# Side-chain preferences of a minibinder against 6-carboxy-5,6,7,8-tetrahydropterin synthase

The target was a bacterial 6-carboxy-5,6,7,8-tetrahydropterin synthase.

Target sequence: MDSVAMMQDHRPVRIVHRDVYRSTKTYDFTEGLSCCFRQWRATHSHCSLVHGYALSFKFVFATHELDERNWCFDFGGMKEIKTWLKHMFDHTMIVASDDPHLDAFQGLADKGLVDLRIMPAVGCEATARYTFDHVAAWLANQIGERVWLESVEVREHDGNSAIFERRQG

The site was largely helical, spanning target residues Glu80 to Met88, Leu102 to Gln106 and Arg129 to Gln142. It also took in a short strand, Leu116 to Met119, and loops around Ser97 and Pro120. The binder was a 64-residue miniprotein that presented a sheet of strands to this surface.

Starting design: MREYEPFIFKKGKTRYIIQIIIEEDEKGDKTIQIFLTIYKNGKVEFSIYVYKFKDGKLIKKYKN

Structure prediction before any mutation:
């Protein structure tokens, strides 16, 4: 429900939905964000074995009001996020903090055989949520309140993706 | 799993993002995970710290 400007106490309030502009930025599978992982609790499935995908990330930014150049968000600033995505997901091994074999994976990392990232949860949904939280914080560090991050979609391949979104208000 | 809003702050042109996640299993044993990201001069530094506790004592730690 959107706010409506009020002139006097006794006049009816008109409720007007505020328009939203959305702009998207996608880092698709050609960016080489290729990582491996396993979902250790999926013991009835091949997903409990280490496997990998070149992940795609789609970010949706939103605003009620474009800037003076008629832009929602200037994507020129996204180089830092691409660098962060590479640190997390470019040739890394992602392992859950509660994986019963975490020490074995740490042993591989100690030998220089994997670039380990220990995460609280593994999977598209968890990756979408974690990425959302980071990029939203990054955005808050850079820009006032005009632009917000609305959603992140993480795609493993053409058939599977997960979206995390946070509704404003 | 408990997640805190990321701590964000700036010092000059350097920007810091700290995310803390605390998990507790059925026995009350905790895992504390800290993500530290530093954006400076177009570069990114990133560290993950994991601390596992059993019966209130730190029994394992990881950094990557």
């Amino acid at each position: 429900m959107d706010s409506v400007a009020m002139m006097q106490d006794h006049r009816p309030v008109r409720i007007v939905h505020r328009d939203v502009y959305r702009s998207t930025k996608t880092y698709d599978f050609t960016e080489g964000l290729s990582c491996c992982f396993r979902q250790w609790r999926a013991t009835h499935s091949h997903c409990s074995l280490v496997h990998g995908y070149a992940l795609s990330f789609k970010f949706v930014f939103a605003t009620h009001e474009l800037d003076e150049r008629n832009w929602c968000f200037d994507f020129g600033g996204m180089k830092e996020i691409k660098t962060w995505l590479k640190h997390m997901f470019d040739h890394t091994m992602i392992v859950a903090s509660d994986d019963p074999h975490l020490d074995a994976f740490q042993g591989l990392a100690d030998k220089g055989l994997v670039d380990l990232r220990i995460m609280p949860a593994v999977g598209c949904e968890a990756t979408a949520r974690y990425t959302f939280d980071h990029v939203a914080a990054w955005l808050a560090n850079q820009i006032g309140e005009r632009v917000w991050l609305e959603s992140v979609e993480v795609r493993e391949h053409d058939g599977n993706s997960a979206i995390f979104e946070r509704r404003q208000g | 799993m408990r997640e805190y809003e990321p701590f964000i702050f700036k010092k000059g042109k350097t920007r810091y993002i700290i995310q803390i996640i605390i998990e507790e299993d059925e026995k009350g044993d905790k895992t504390i995970q800290i993500f530290l990201t530093i954006y400076k001069n177009g570069k990114v530094e990133f560290s993950i710290y994991v601390y596992k506790f059993k019966d209130g004592k730190l029994i394992k730690k990881y950094k990557n």

All structures and effects described here came from computational prediction, and binding was never measured. Each step applied substitutions to the running best, initially the starting design, and was compared with it.

## Contacts along the target helices

The first step put arginine in place of binder Ile8, which lay against target Ala137, Ala140 and Asn141, and tyrosine in place of Thr37, which touched target His134. Predicted affinity was far lower, and the pair was dropped. No reliable binding mode emerged. Either larger side chain may have crowded the helix.

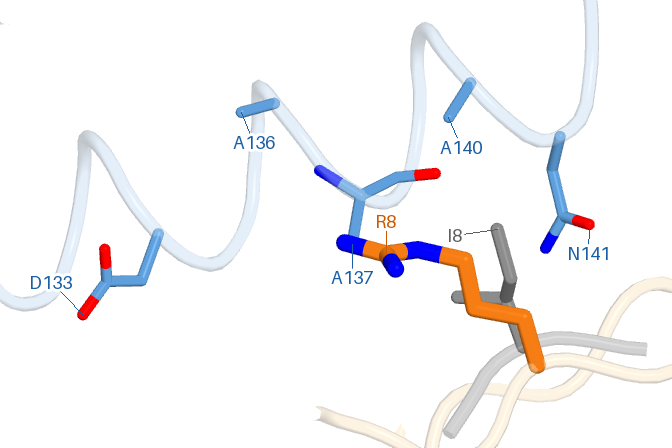
Arginine in place of Ile8 near target Ala137, Ala140 and Asn141, with the variant laid onto the earlier pose (old side chain gray, new orange, target residues blue). Here and below, any dashes link polar atoms that lie close in one sampled model; the text counts only contacts that most of the models share.

Binder Glu3, a loop residue, formed a salt bridge with target Arg129 but lay near the similarly charged Asp133, while Phe46, on the fourth strand, rested on target Trp84 and Met88. With tryptophan in place of Glu3 and tyrosine in place of Phe46, the modelled interaction was essentially unchanged, and neither was kept. Trp3 lay against target Pro120, Arg129 and Tyr130, and Tyr46 met His87 instead of the former partners. Gains and losses may have cancelled.

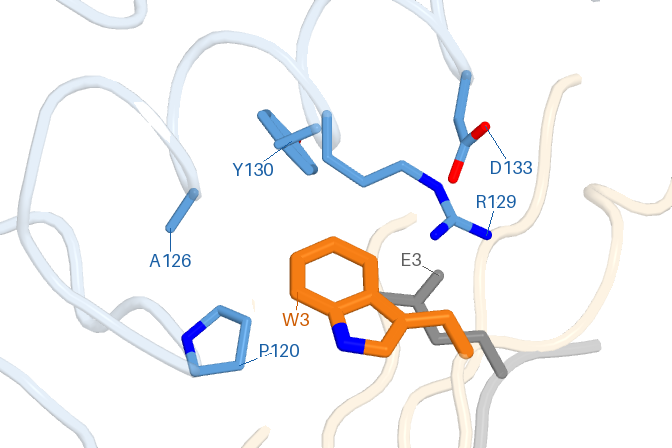
Tryptophan in place of Glu3, with target Pro120, Arg129, Tyr130 and Asp133.

The next step combined leucine in place of Glu3 with aspartate in place of binder Lys52, which hydrogen-bonded to the backbone of target Ser97. The variant was inferior by the score and was set aside. Leu3 still touched target Arg129, but Asp52 found no lasting partner, and contacts with target Arg117 and Ile118 disappeared. Aspartate cannot donate lysine's hydrogen bond, a possible cause that the paired substitution left unproven.

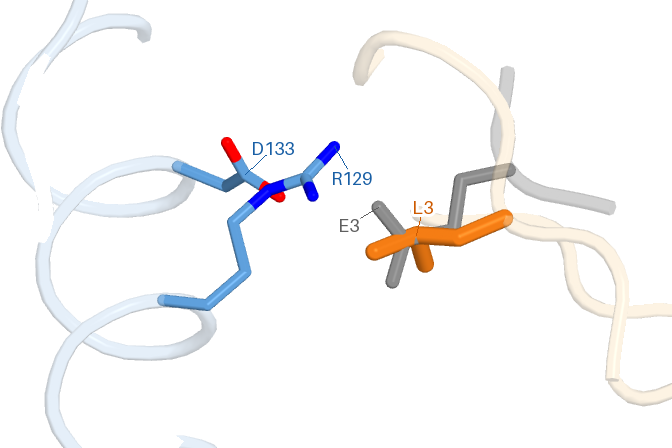
Leucine in place of Glu3, with target Arg129 and Asp133.

Binder Tyr39, on the third strand, sat against target Glu80, His134 and Trp138 and hydrogen-bonded to His134. Phenylalanine in place of Tyr39 was predicted to impair binding severely and was rejected. The complex could no longer be modelled with confidence, so the hydroxyl may have helped to position this version of the binder.

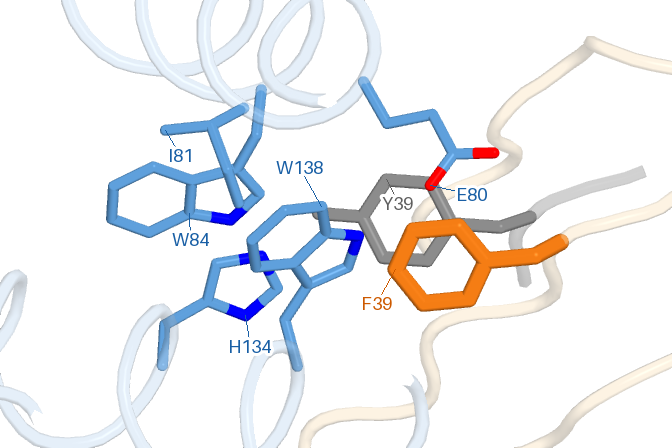
Phenylalanine in place of Tyr39, with target Glu80, His134 and Trp138.

Tyrosine in place of Glu3, the partner of target Arg129, was then paired with leucine in place of binder Ile17, a second-strand residue touching target Ala137 and Trp138. Predicted affinity was higher, and this became the running best. Tyr3 lay against Arg129 without bringing a negative charge near Asp133, Leu17 additionally reached target His134, and binder Thr37 gained contact with target Trp84. Charge relief, better packing or both could have been responsible.

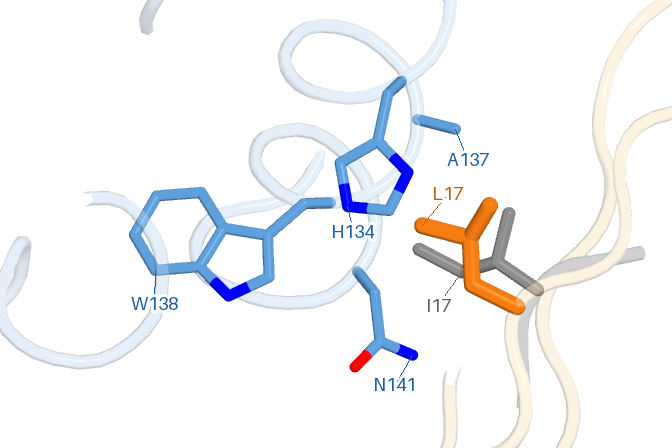
Leucine in place of Ile17, with target His134, Ala137, Trp138 and Asn141.

Binder Thr37 now touched both Trp84 and His134 of the target. Aspartate in place of Thr37 made the modelled interaction much weaker and was discarded. The binder adopted a different pose, with Asp37 hydrogen-bonded to target His87. A carboxylate was probably costly to bury between the aromatic side chains that had accommodated the small, neutral threonine.

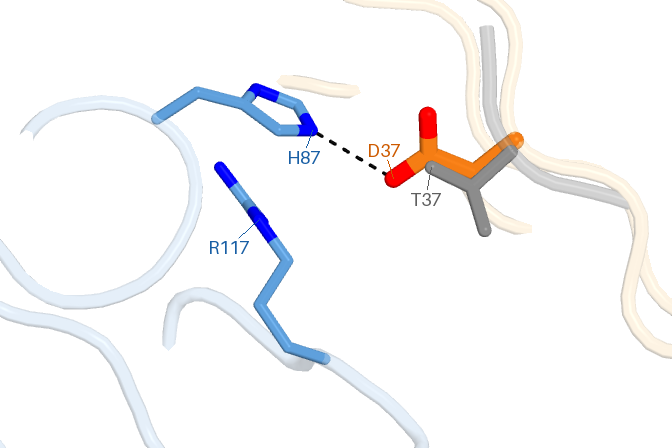
Aspartate in place of Thr37 near target His87 and Arg117, with the old binder laid onto the new pose.

The following step put tryptophan in place of binder Lys10, which only grazed target Asn141, and phenylalanine in place of Leu17, which contacted target His134, Ala137 and Trp138. This variant was far inferior by the score and was not retained. Trp10 made no persistent contact, Phe17 exchanged His134 for Asn141, and binder Gln19 lost its packing against target Tyr130. The ring at position 17 may have been too large, although Trp10 could also have contributed.

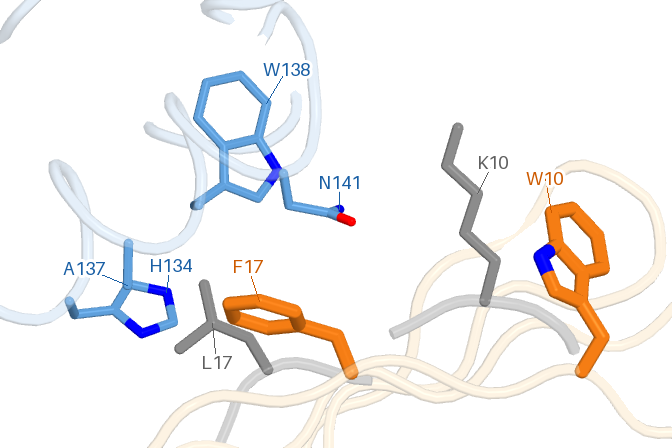
Phenylalanine in place of Leu17 and tryptophan in place of Lys10, with target His134, Ala137, Trp138 and Asn141.

Binder Arg15 made a salt bridge with target Glu80 and a hydrogen bond with Gln142. With glutamate in place of Arg15, predicted affinity was much lower, so arginine stayed. Glu15 merely brushed target Asn141, and the pose shifted. Reversing the charge removed both polar links and presumably introduced repulsion from Glu80.

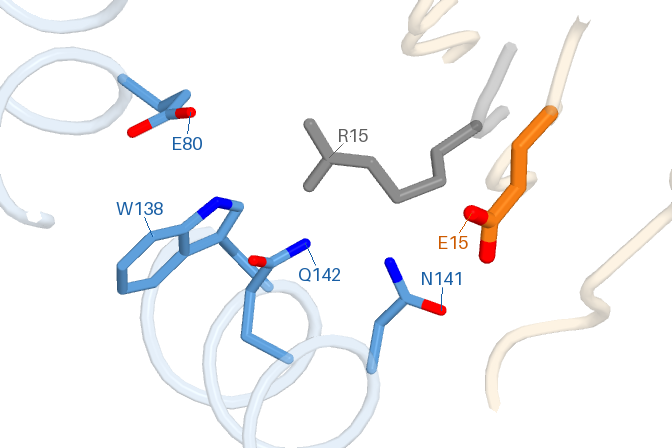
Glutamate in place of Arg15, with target Glu80, Trp138, Asn141 and Gln142.

## The target strand and the patch around Met88

At the binder's C-terminus, Asn64 touched target Leu116 and Ile118 and hydrogen-bonded to Gln106 and the Ile118 backbone. Tyrosine in place of Asn64 was predicted to impair binding greatly and was not adopted. The ring lay along target Leu116, Arg117 and Ile118, but the hydrogen bonds were gone, as were the contacts of binder Thr37 and Phe46 with target Trp84. The compact amide apparently seated this edge better than a bulky ring did.

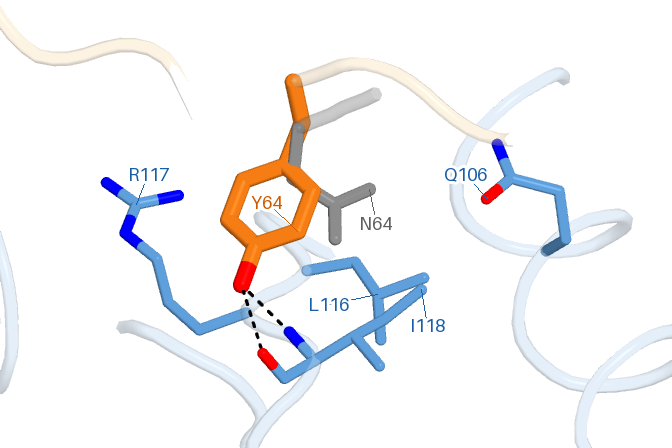
Tyrosine in place of Asn64, with target Gln106, Leu116, Arg117 and Ile118.

Binder Phe46 was by now resting on target Trp84, His87 and Met88. With leucine in place of Phe46, the modelled interaction grew stronger, and the variant became the running best. Leu46 kept His87 and Met88 but gave up Trp84, while binder Gln19 gained a hydrogen bond to the backbone of target Tyr130. A smaller hydrophobic side chain may have let the sheet settle more favorably than either aromatic residue had.

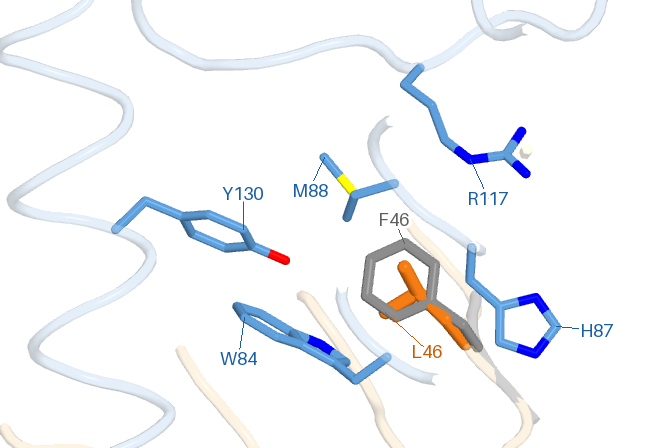
Leucine in place of Phe46, with target Trp84, His87, Met88, Arg117 and Tyr130.

## Around His134 and Pro120

Phenylalanine in place of binder Tyr39 was tested again, with the tyrosine still touching target Glu80 and Trp138 and hydrogen-bonded to His134. Predicted affinity hardly moved, and tyrosine was retained. Phe39 kept Glu80 and Trp138 while losing His134. The substitutions accepted since the earlier test may have made the pose less dependent on the hydroxyl.

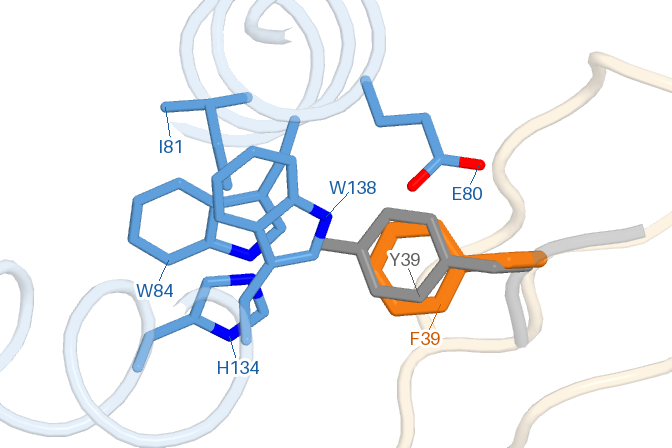
Phenylalanine in place of Tyr39, with target Glu80, Trp84, His134 and Trp138.

Binder Gln19, on the second strand, lay against target Tyr130 and hydrogen-bonded to its backbone. Valine in place of Gln19 was far inferior by the score and was dropped. Val19 had no stable partner, and binder Asn64 lost its hydrogen bond to the backbone of target Ile118. Valine probably lacked both the reach and the polarity needed here.

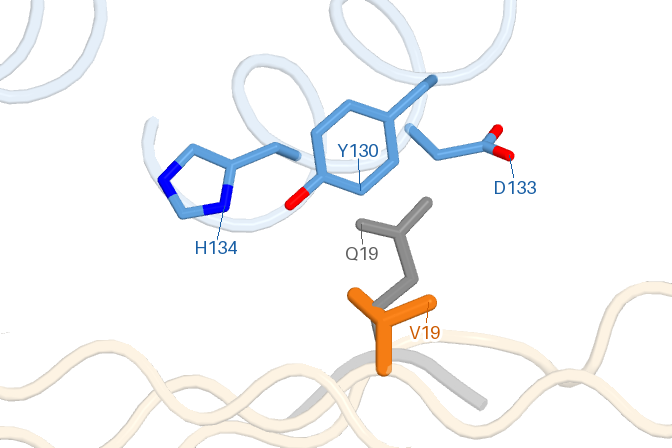
Valine in place of Gln19, with target Tyr130, Asp133 and His134.

Next came methionine in place of binder Leu17, which sat against target His134, Ala137 and Trp138. The modelled interaction became much weaker, and leucine stayed. Met17 touched the same residues, so its own contacts did not explain the result. Elsewhere, binder Gln19 lost its bond to the Tyr130 backbone, and Phe35 and Thr37 parted from target Pro120 and Trp84, respectively, suggesting that the longer side chain disturbed the sheet's fit.

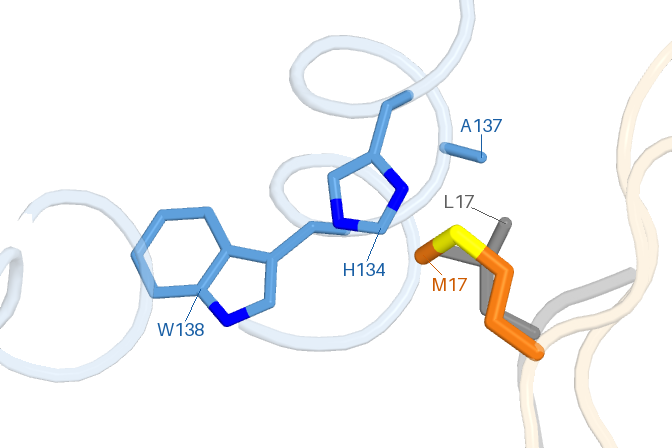
Methionine in place of Leu17, with target His134, Ala137 and Trp138.

On the third strand, binder Gln33 hydrogen-bonded to target Ser97 and the Ile118 backbone and touched Met119 and Pro120. Asparagine in place of Gln33 was predicted to improve binding and was carried into the running best. Asn33 retained only the Pro120 contact, so its interactions offered no clear explanation. The shorter amide may simply have fitted with less strain.

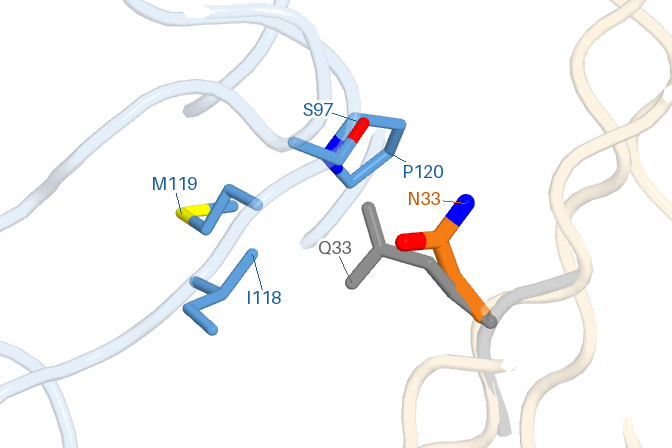
Asparagine in place of Gln33, with target Ser97, Ile118, Met119 and Pro120.

In this new background, binder Tyr39 had the same partners, target Glu80, His134 and Trp138, and phenylalanine in place of Tyr39 was tried once more. The designs were comparable by the score, and the running best stood. Phe39 lost His134, and hydrogen bonds from binder Gln19 to target His134 and from Thr37 to target Trp84 also lapsed. The ring's packing on Glu80 and Trp138 seemed sufficient here.

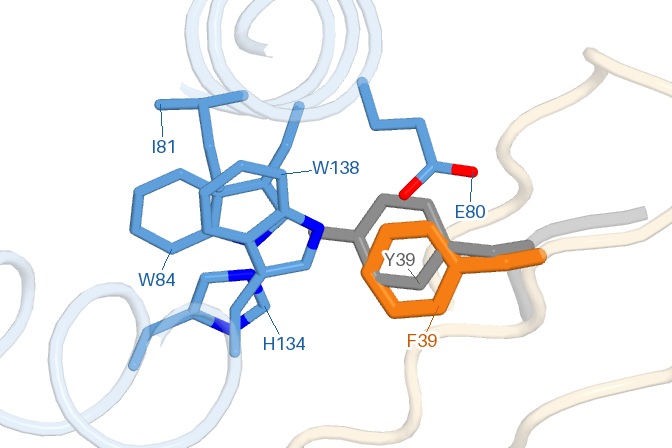
Phenylalanine in place of Tyr39, with target Glu80, Ile81, His134 and Trp138.

Binder Gln19 now touched and hydrogen-bonded to both Tyr130 and His134 of the target. Val44, on the fourth strand, nestled against target Glu80, Thr83, Trp84 and His87, with a backbone hydrogen bond to His87. Histidine in place of Gln19, together with serine in place of Val44, gave a much lower predicted affinity and was rejected. Both new residues only skimmed the target. Lost hydrogen bonds, lost nonpolar packing or both could have accounted for the decline.

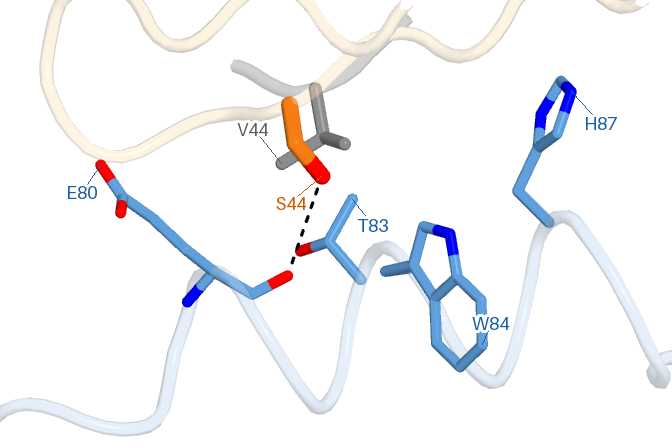
Serine in place of Val44, with target Glu80, Thr83, Trp84 and His87.

Glutamate in place of binder Tyr3, which touched target Arg129, and isoleucine in place of Leu17, which touched target His134 and Trp138, restored two starting residues. The modelled interaction weakened, so Tyr3 and Leu17 remained. Glu3 recovered its salt bridge but again lay near target Asp133. Ile17 contacted His134, Ala137 and Trp138, while binder Gln19 lost its hydrogen bonds. This supported the earlier pairing without separating its members' contributions.

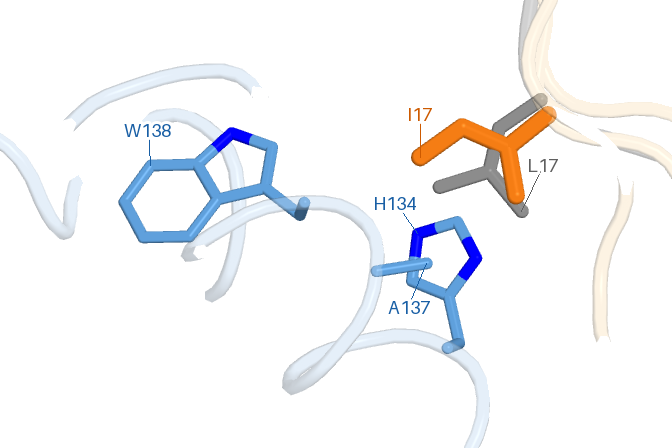
Isoleucine in place of Leu17, with target His134, Ala137 and Trp138.

Histidine in place of binder Gln19, the partner of target Tyr130 and His134, was then combined with isoleucine in place of Phe7, which had no consistent target contact. Predicted affinity was about the same, and neither was adopted. Ile7 also stayed clear of the target, while His19 lay against Tyr130 and Asp133, its packing perhaps compensating for the missing hydrogen bonds. This cast suspicion on Ser44 in the earlier histidine variant, although neither substitution was tested alone.

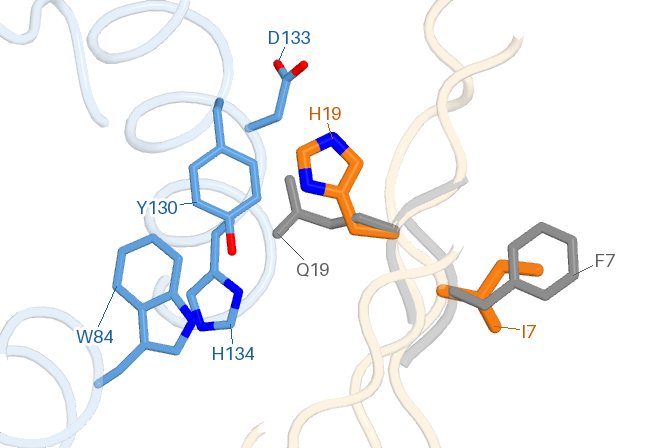
Histidine in place of Gln19 and isoleucine in place of Phe7, with target Trp84, Tyr130, Asp133 and His134.

At the binder's N-terminus, Met1 touched target Pro120. Tryptophan in place of Met1 was predicted to impair binding and was not kept. Trp1 reached both Pro120 and Ala121, but binder Gln19 lost its packing and hydrogen bond with target His134. The bulky ring may have gained peripheral contact at the expense of the central fit.

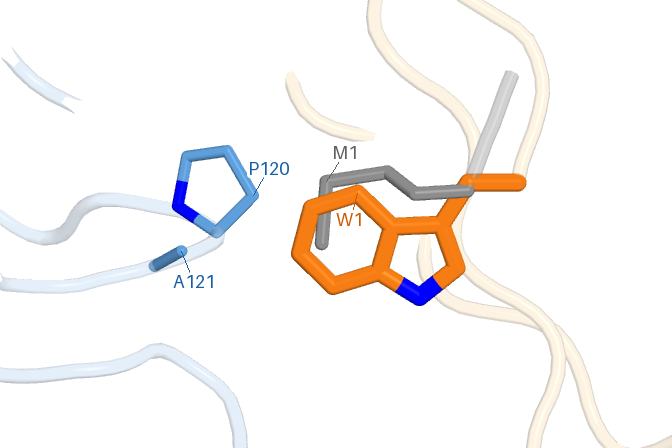
Tryptophan in place of Met1, with target Pro120 and Ala121.

## The interface as a whole

The best design overall differed from the start by carrying Tyr3, Leu17, Asn33 and Leu46. It was far superior by the score, and its interface was predicted with confidence.

Final design: MRYYEPFIFKKGKTRYLIQIIIEEDEKGDKTINIFLTIYKNGKVELSIYVYKFKDGKLIKKYKN

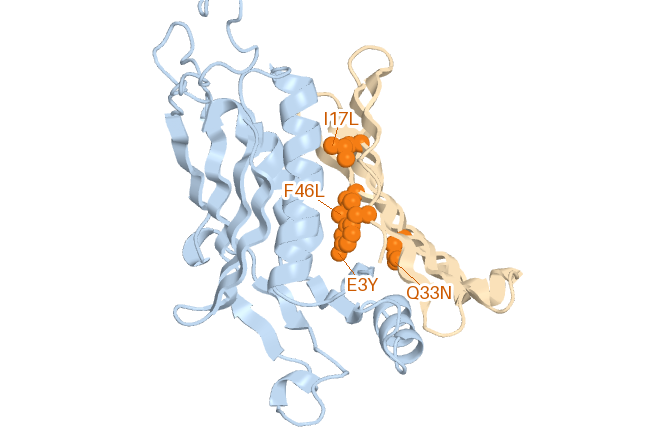
The final complex, with the target pale blue, the binder pale orange and side chains that differ from the start as orange spheres.

Against the target helices, the predictions favored moderately sized hydrophobic residues: binder Leu46 on target His87 and Met88, and Leu17 on His134 and Trp138, the latter accepted together with a neutral Tyr3 beside Arg129. They also favored a small, uncharged Thr37 between target Trp84 and His134, and the shorter amide, Asn33, beside Pro120. An aromatic ring at binder position 39 covered target Glu80 and Trp138, its hydroxyl appearing dispensable only in the later designs. Binder Ile8 and Val44 supplied further packing but were never varied alone.

The favored polar anchors were a positive Arg15 opposite target Glu80 and a compact Asn64 at the target strand. Binder position 19 needed enough reach to meet target Tyr130, as glutamine and apparently histidine had. The predictions argued against acidic residues at binder positions 15 and 37, valine at 19, methionine at 17 and bulky rings at either terminus. On this surface, side chains that preserved the fit of the whole sheet generally fared better than those that added local bulk.